# Designing an antibody Fv against a glutaredoxin domain

The target was a glutaredoxin domain-containing protein. Its site combined exposed helix surfaces with neighbouring loops and offered both hydrophobic and polar side chains.

Target sequence: MKKVTIYSTPTCGYCKIAKQFFKDKGIDFTEIDVTTDLAGRQALEQKIGRITGVPVITIDEEAVVGFDQAHIAKMLGI

Starting Fv: VH: QVQLVQSGAEVKKPGASVKVSCKASGYTSTSFVINWMRQAPGQGLEWMGWIFTDFNMTTYADKFQGRVTFTLDTSISTAYMELSRLRSDDTAVYYCARGDPNSSSGQLTKWGQGTLVTVSS VL: DVVMTQSPLSLPVTLGQPASISCRSSQSLDDGIVPSHLHWYLQKPGQSPQLLIYLVDERAWGVPDRFSGSGSGTDFTLKISRVEAEDVGVYYCMQDEDMQGTFGQGTKLEIK

The two are predicted to dock like this:
């Protein structure tokens, strides 16, 4: 099973859409709030550099900035 | 080329409804986030809400709650806005707009040409 | 219920001179991590609005570098370093935090 993580903030509208997409497709995911989870934020910054926006969705070791639904669905085989 | 093409101008009487279409072309995704705005003559832009079609998720600005409905037909890449119980102060140009499909935020990079709806008694 | 307030609402400018437009939100748009969802649009006479600046300070594709955005918290600014005739129109700031959009009232820029 591929590991899905969504990096979000409490006020991120597209983050809410992305989470609903995963729920609708039956994809388990972990959510990390980058405003409160310092370790999670730092791990993401090491992977992608400066965080320019949310959501950032990681699927195993690969990161997608923004909710690129078509790309994410392809990466997940759905 | 990404384009949003809206339906033509409408003239309506108070109490009627209007349904404006917004057809997207040049996009490969069937999932869309479409925002709707309006602009009364000589006035500023007013946000009405948005629709994301994959889950029939909508948000309506409080002012329009209960009078506006957004729908989408993904088979023809067309969004619709229906406003009911029209009043004369609903006379405006109505716009649809969407962002880049892989945007991380809601900035509106493509706008339709606008649809004038005139409500007159 | 975020209210966006622009000033000035009318901005006559001499060709070639700088212009500055202020946008204030009724509550902070900062979370300390990601850029605020604060955008600027230009509506030229007879046209649909077009994106000018997004996420406070990013120029949209094709926008000249004489346009710049800045700000944080509740206070945001659009600057035009040298106004050209093609810059005439109405400028709107807009926020879309928490899936709720709000436009400012607009600033009409004219050449005097």
């Amino acid at each position: 099973m591929k590991k899905v993580t969504i990096y979000s903030t409490p006020t991120c509208g597209y983050c809410k859409i992305a989470k609903q997409f995963f729920k609708d497709k039956g994809i388990d995911f972990t959510e990390i709030d980058v405003t409160t989870d310092l370790a999670g934020r730092q791990a993401l910054e090491q992977k992608i550099g400066r965080i320019t926006g949310v959501p950032v969705i990681t699927i195993d070791e690969e990161a997608v900035v923004g909710f690129d639904q078509a790309h994410i669905a392809k990466m997940l085989g759905i | 080329q990404v384009q949003l093409v809206q339906s033509g101008a409408e003239v309506k009487k108070p109490g009627a409804s209007v349904k404006v279409s917004c057809k997207a072309s040049g996009y490969t995704s069937t999932s869309f986030v479409i925002n709707w705005m309006r602009q009364a003559p000589g006035q500023g832009l007013e946000w009405m809400g948005w629709i994301f079609t994959d889950f029939n998720m909508t948000t309506y600005a409080d002012k329009f709650q209960g009078r506006v409905t957004f729908t989408l037909d993904t088979s023809i890449s067309t969004a619709y806005m229906e406003l009911s119980r029209l009043r004369s102060d609903d006379t405006a140009v109505y716009y649809c707009a969407r962002g880049d499909p892989n945007s991380s935020s809601g900035q509106l990079t493509k706008w339709g040409q606008g649809t004038l709806v005139t409500v007159s008694s | 219920d975020v209210v966006m307030t622009q000033s000035p609402l009318s901005l006559p400018v001499t060709l070639g001179q700088p212009a500055s437009i202020s946008c204030r939100s009724s509550q902070s748009l900062d979370d300390g991590i990601v850029p605020s969802h604060l955008h600027w649009y230009l509506q030229k006479p007879g046209q649909s609005p077009q994106l000018l600046i997004y996420l406070v300070d990013e120029r949209a594709w094709g926008v000249p570098d004489r346009f710049s955005g800045s700000g944080s918290g509740t206070d945001f600014t659009l600057k035009i370093s040298r106004v050209e005739a093609e810059d005439v129109g109405v400028y709107y700031c807009m926020q879309d935090e928490d899936m709720q959009g709000t436009f400012g009232q607009g600033t009409k820029l004219e050449i005097k």

In the starting model, the heavy chain covered target Y14, I17, F21, D68 and Q69, while the light chain reached the loops around target T11, T35 and G53. Numbering is sequential along each chain and follows no antibody scheme. All structures and outcomes came from computing and comparing predicted interfaces, and none was measured.

## The heavy-chain loops around target I17, D68 and Q69

Heavy-chain F52Y gave a much better predicted binder than the starting design. Phenylalanine had rested against target I17. Tyrosine kept that contact, and also packed against target Q69 and hydrogen-bonded to it. A ring tipped with a hydroxyl probably suited this boundary between hydrophobic and polar surface. The variant became the reference, the design on which further mutations were made and judged.

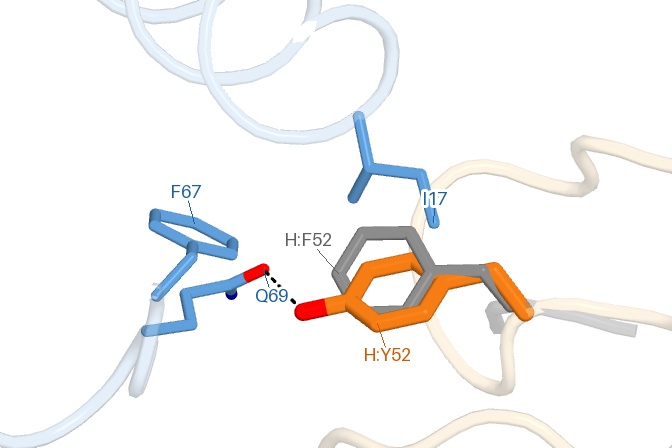
Heavy-chain F52Y, with the old side chain in gray, the new one in orange, and target I17, F67 and Q69 in blue. The close-ups each come from a single predicted structure, whose polar contacts are dashed; the text follows the consensus of the predictions, so the two can differ.

With heavy-chain F55L and N102Q together, predicted affinity increased. The smaller leucine stayed against target Q20 and F21 but gave up I17, and glutamine only grazed target V65 and D68, where asparagine had packed on D68. These lighter contacts did not explain the gain, and neither mutation could be credited alone. Both entered the reference.

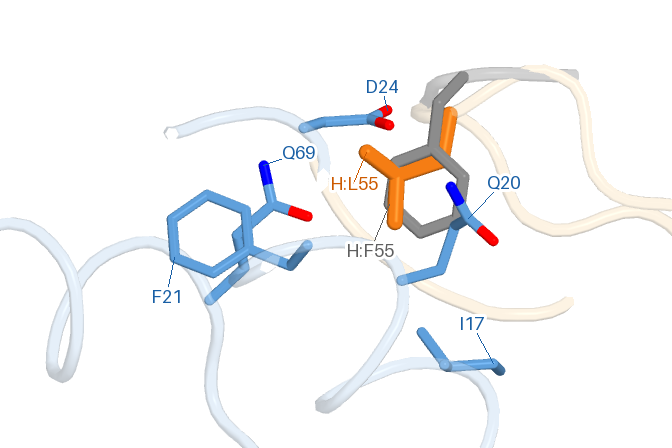
Heavy-chain F55L beside target I17, Q20, F21, D24 and Q69.

## The light chain over the target loops

Light-chain I33V and E97L left predicted affinity about the same. Valine kept isoleucine's contacts with target T35, R41 and I51 and added V34, while leucine lay against target T11, which glutamate had only brushed. The extra packing brought no evident benefit, so the reference stood.

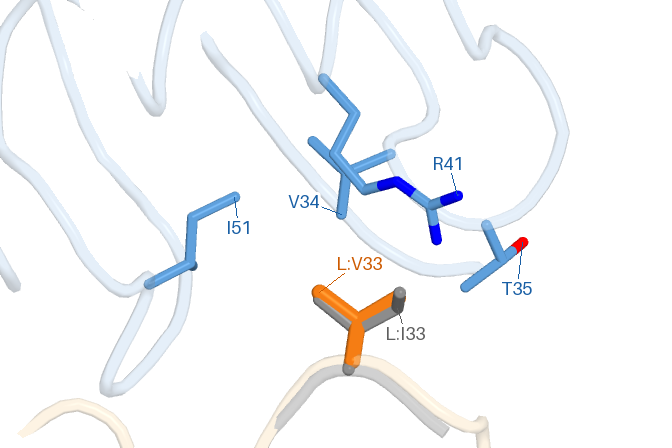
Light-chain I33V among target V34, T35, R41 and I51.

## CDR-H1 and CDR-H3

The pair of heavy-chain mutations S31Y and F32Y was predicted to be advantageous. Serine had contacted only target Q69, whereas the larger Y31 spanned Q69 and A70. Neither ring at position 32 touched the target consistently. Nearby, heavy-chain D100 gained a backbone hydrogen bond to target Y14, and heavy-chain P101 settled against target Y14 and F67. Wider coverage and a better-seated CDR-H3 may both have helped. Both tyrosines were carried into the new reference.

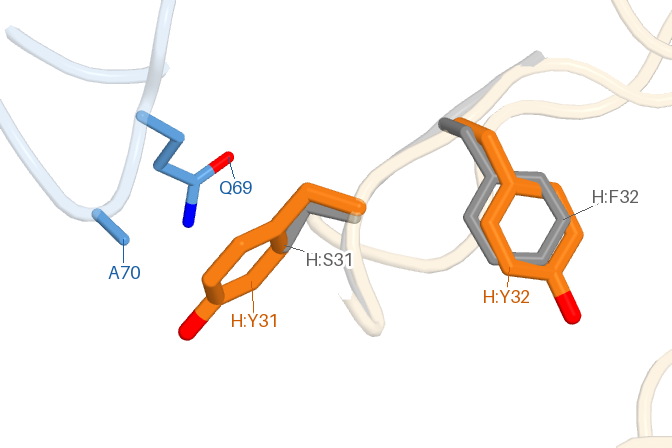
Heavy-chain S31Y and F32Y with target Q69 and A70.

Combining heavy-chain Y31S with Q102R produced a poorer predicted binder, which was not kept. Serine lost target A70 and scarcely reached Q69, while arginine lay against target D68 as glutamine had. The missing ring was the likelier cause, although this variant alone could not separate the two mutations.

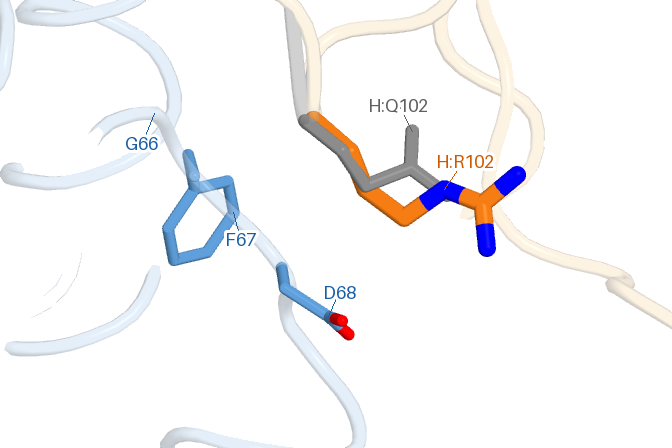
Heavy-chain Q102R near target G66, F67 and D68.

Heavy-chain T109D was predicted to be tolerated, with no real gain, and the reference stayed. Neither residue made a lasting target contact, which presumably explained why the added charge mattered so little.

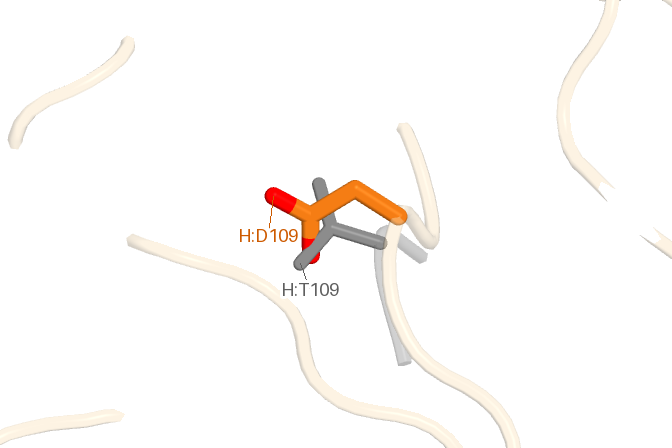
Heavy-chain T109D, with no target residue close enough to be drawn.

For heavy-chain Y31L, predicted affinity was far lower. Leucine held neither of tyrosine's contacts with target Q69 and A70. Heavy-chain D100 and P101 also lost their backbone hydrogen bonds to target Y14 and F67, and new contacts from heavy-chain Y32 to those residues did not compensate. Hydrophobicity alone seemed insufficient at position 31, and tyrosine remained.

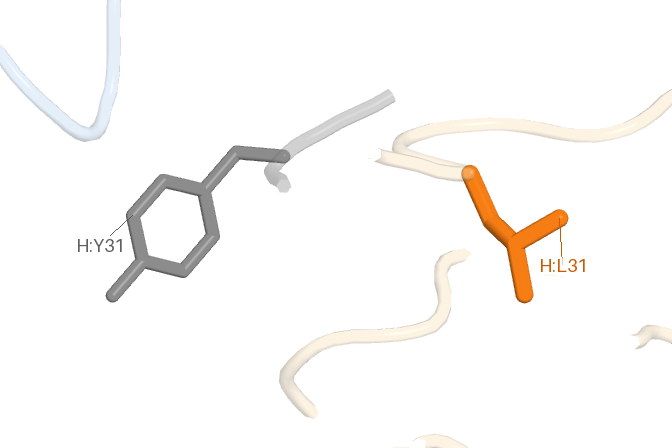
Heavy-chain Y31L, with the old binder laid onto the new pose and no target residue near enough to be drawn.

## CDR-L3 and the heavy-chain loops, from target T11 to Q69

On its own, light-chain E97L made no appreciable difference to predicted affinity and was not adopted. In this reference, glutamate both touched and hydrogen-bonded to target T11. Leucine kept only the packing, so that hydrogen bond appeared dispensable.

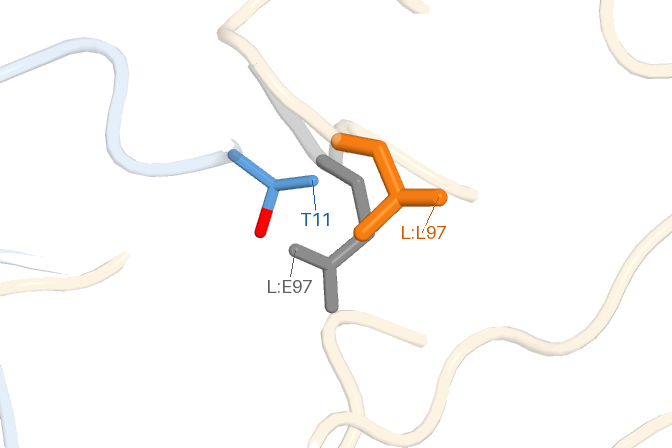
Light-chain E97L next to target T11.

Heavy-chain Y52T with G106W was predicted to be severely damaging. Threonine still touched target I17 but lost both the packing and the hydrogen bond at Q69. Tryptophan pressed on target Y14, which glycine had hardly reached, while heavy-chain D100 and P101 lost their contacts with it. Either the shortened side chain or crowding around target Y14 could have been responsible, and neither mutation was kept.

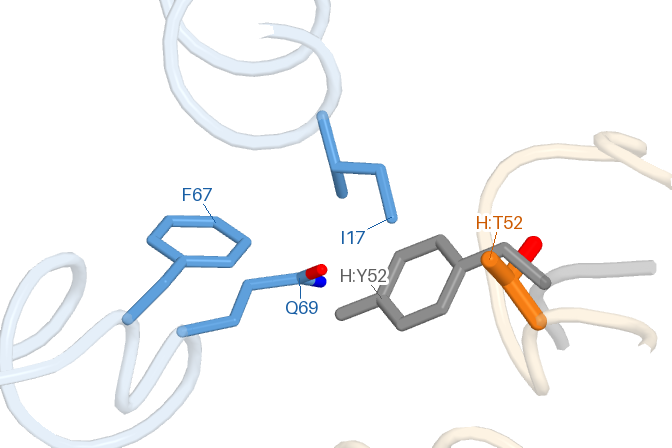
Heavy-chain Y52T with target I17, F67 and Q69.

When heavy-chain W50F was paired with light-chain D98H, predicted affinity decreased. Phenylalanine preserved tryptophan's contact with target I17. Histidine stayed against target T11 but lost aspartate's backbone hydrogen bond there and its salt bridge to target K16. Removing a negative charge beside a lysine was a plausible cause, though the smaller ring may have contributed. The reference was unchanged.

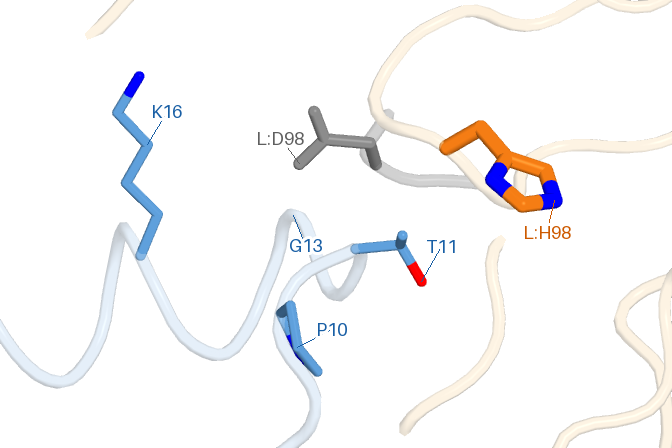
Light-chain D98H beside target P10, T11, G13 and K16.

Heavy-chain Q102R alone was predicted to be neutral and was not retained. Both side chains rested on target D68, and arginine formed no salt bridge with it. This pointed to Y31S as the source of the earlier loss when the two were combined.

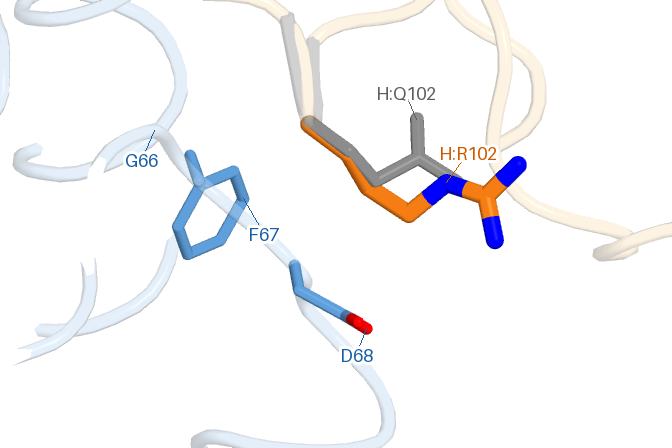
Heavy-chain Q102R alongside target G66, F67 and D68.

Heavy-chain Q102R plus light-chain D31N gave a comparable predicted binder, leaving the reference in place. Arginine again contacted target D68, and asparagine only skimmed target T35, where aspartate had packed. That light-chain contact apparently contributed little.

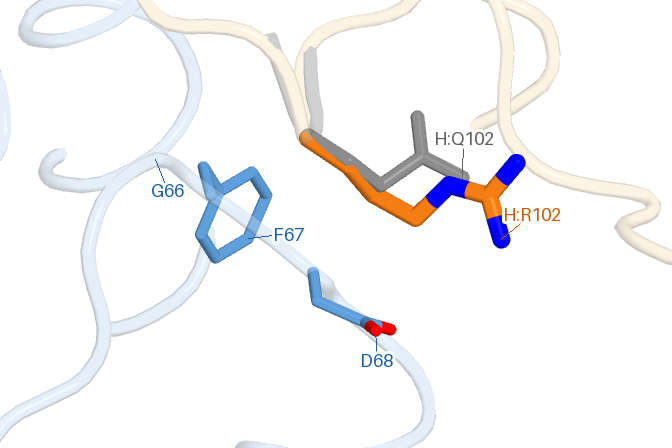
Heavy-chain Q102R in the paired variant, with target G66, F67 and D68.

## CDR-H2 and CDR-H3 along the target's I17 helix

After heavy-chain Y52H, predicted affinity decreased sharply, so tyrosine stayed. Histidine kept the contact with target I17 and a hydrogen bond to Q69, but no longer packed on Q69. Heavy-chain D100 and P101 also lost their backbone hydrogen bonds to target Y14 and F67. Because the same Q69 packing had disappeared harmlessly in the single E97L and Q102R variants, the disturbance of CDR-H3 seemed the more likely explanation.

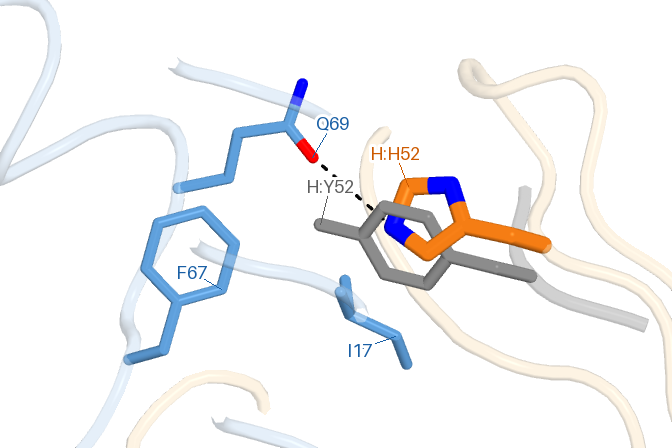
Heavy-chain Y52H near target I17, F67 and Q69.

The variant with heavy-chain W50M and G106F was a much poorer predicted binder and was dropped. Methionine lost tryptophan's contact with target I17. Phenylalanine reached target G13, Y14 and I17, but heavy-chain P101 came away from target Y14 and F67. As with G106W, added bulk may have displaced CDR-H3, although position 106 was never changed alone.

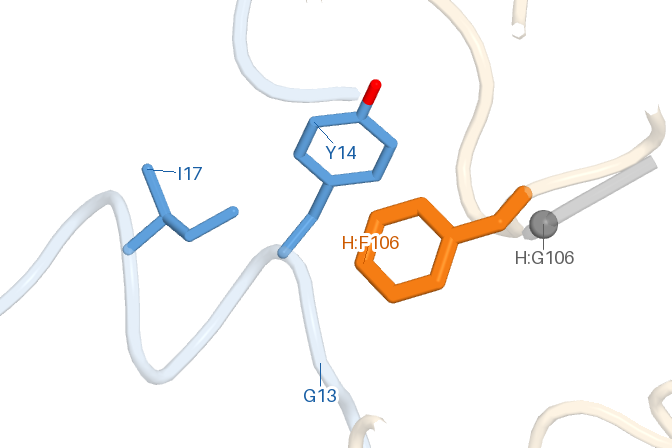
Heavy-chain G106F with target G13, Y14 and I17.

With heavy-chain L55F and M57F, predicted affinity was lower, and neither was kept. F55 added target I17 to leucine's contacts with Q20 and F21, while F57 touched target K16, I17 and Q20 just as methionine had. The contacts did not account for the loss, though two rigid rings may have fitted the helix less comfortably.

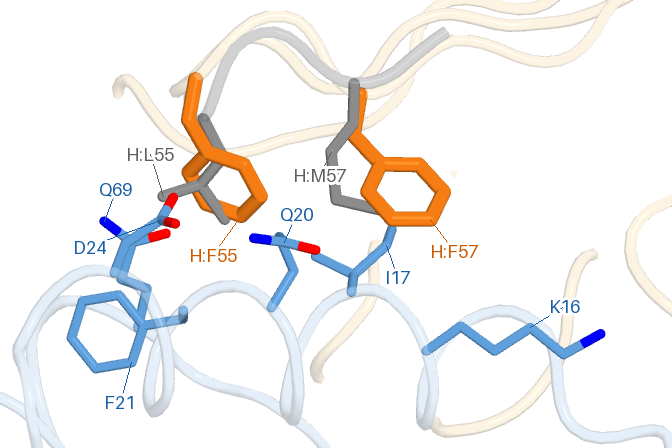
Heavy-chain L55F and M57F beside target K16, I17, Q20, F21, D24 and Q69.

## The interface as a whole

The best design carried heavy-chain S31Y, F32Y, F52Y, F55L and N102Q with the original light chain. Its predicted affinity was far higher than that of the starting Fv, and its interface was modelled with confidence.

Final Fv: VH: QVQLVQSGAEVKKPGASVKVSCKASGYTSTYYVINWMRQAPGQGLEWMGWIYTDLNMTTYADKFQGRVTFTLDTSISTAYMELSRLRSDDTAVYYCARGDPQSSSGQLTKWGQGTLVTVSS VL: DVVMTQSPLSLPVTLGQPASISCRSSQSLDDGIVPSHLHWYLQKPGQSPQLLIYLVDERAWGVPDRFSGSGSGTDFTLKISRVEAEDVGVYYCMQDEDMQGTFGQGTKLEIK

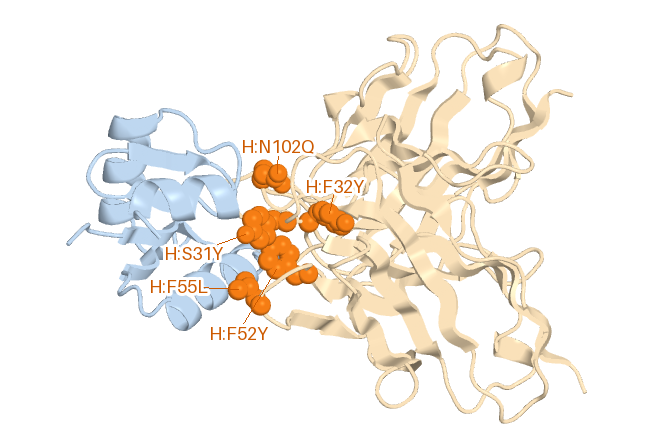
The whole final complex, with the target in pale blue, the binder in pale orange and the side chains that differ from the start as orange spheres.

The predictions most clearly favored two heavy-chain tyrosines: Y52 bridging target I17 and Q69, and Y31 covering target Q69 and A70. They also favored a CDR-H3 seated with heavy-chain D100 and P101 against target Y14 and F67. Less directly, paired mutations supported tryptophan at heavy-chain 50, nonaromatic hydrophobic side chains at 55 and 57, glycine at 106, and an acidic light-chain 98 facing target K16.

Heavy-chain 102 and 109 and light-chain 31, 33 and 97 were predicted to tolerate the alternatives tried. The changes to avoid were smaller replacements for either key tyrosine and, more tentatively, bulky additions that gained contacts of their own while pushing CDR-H3 away from target Y14.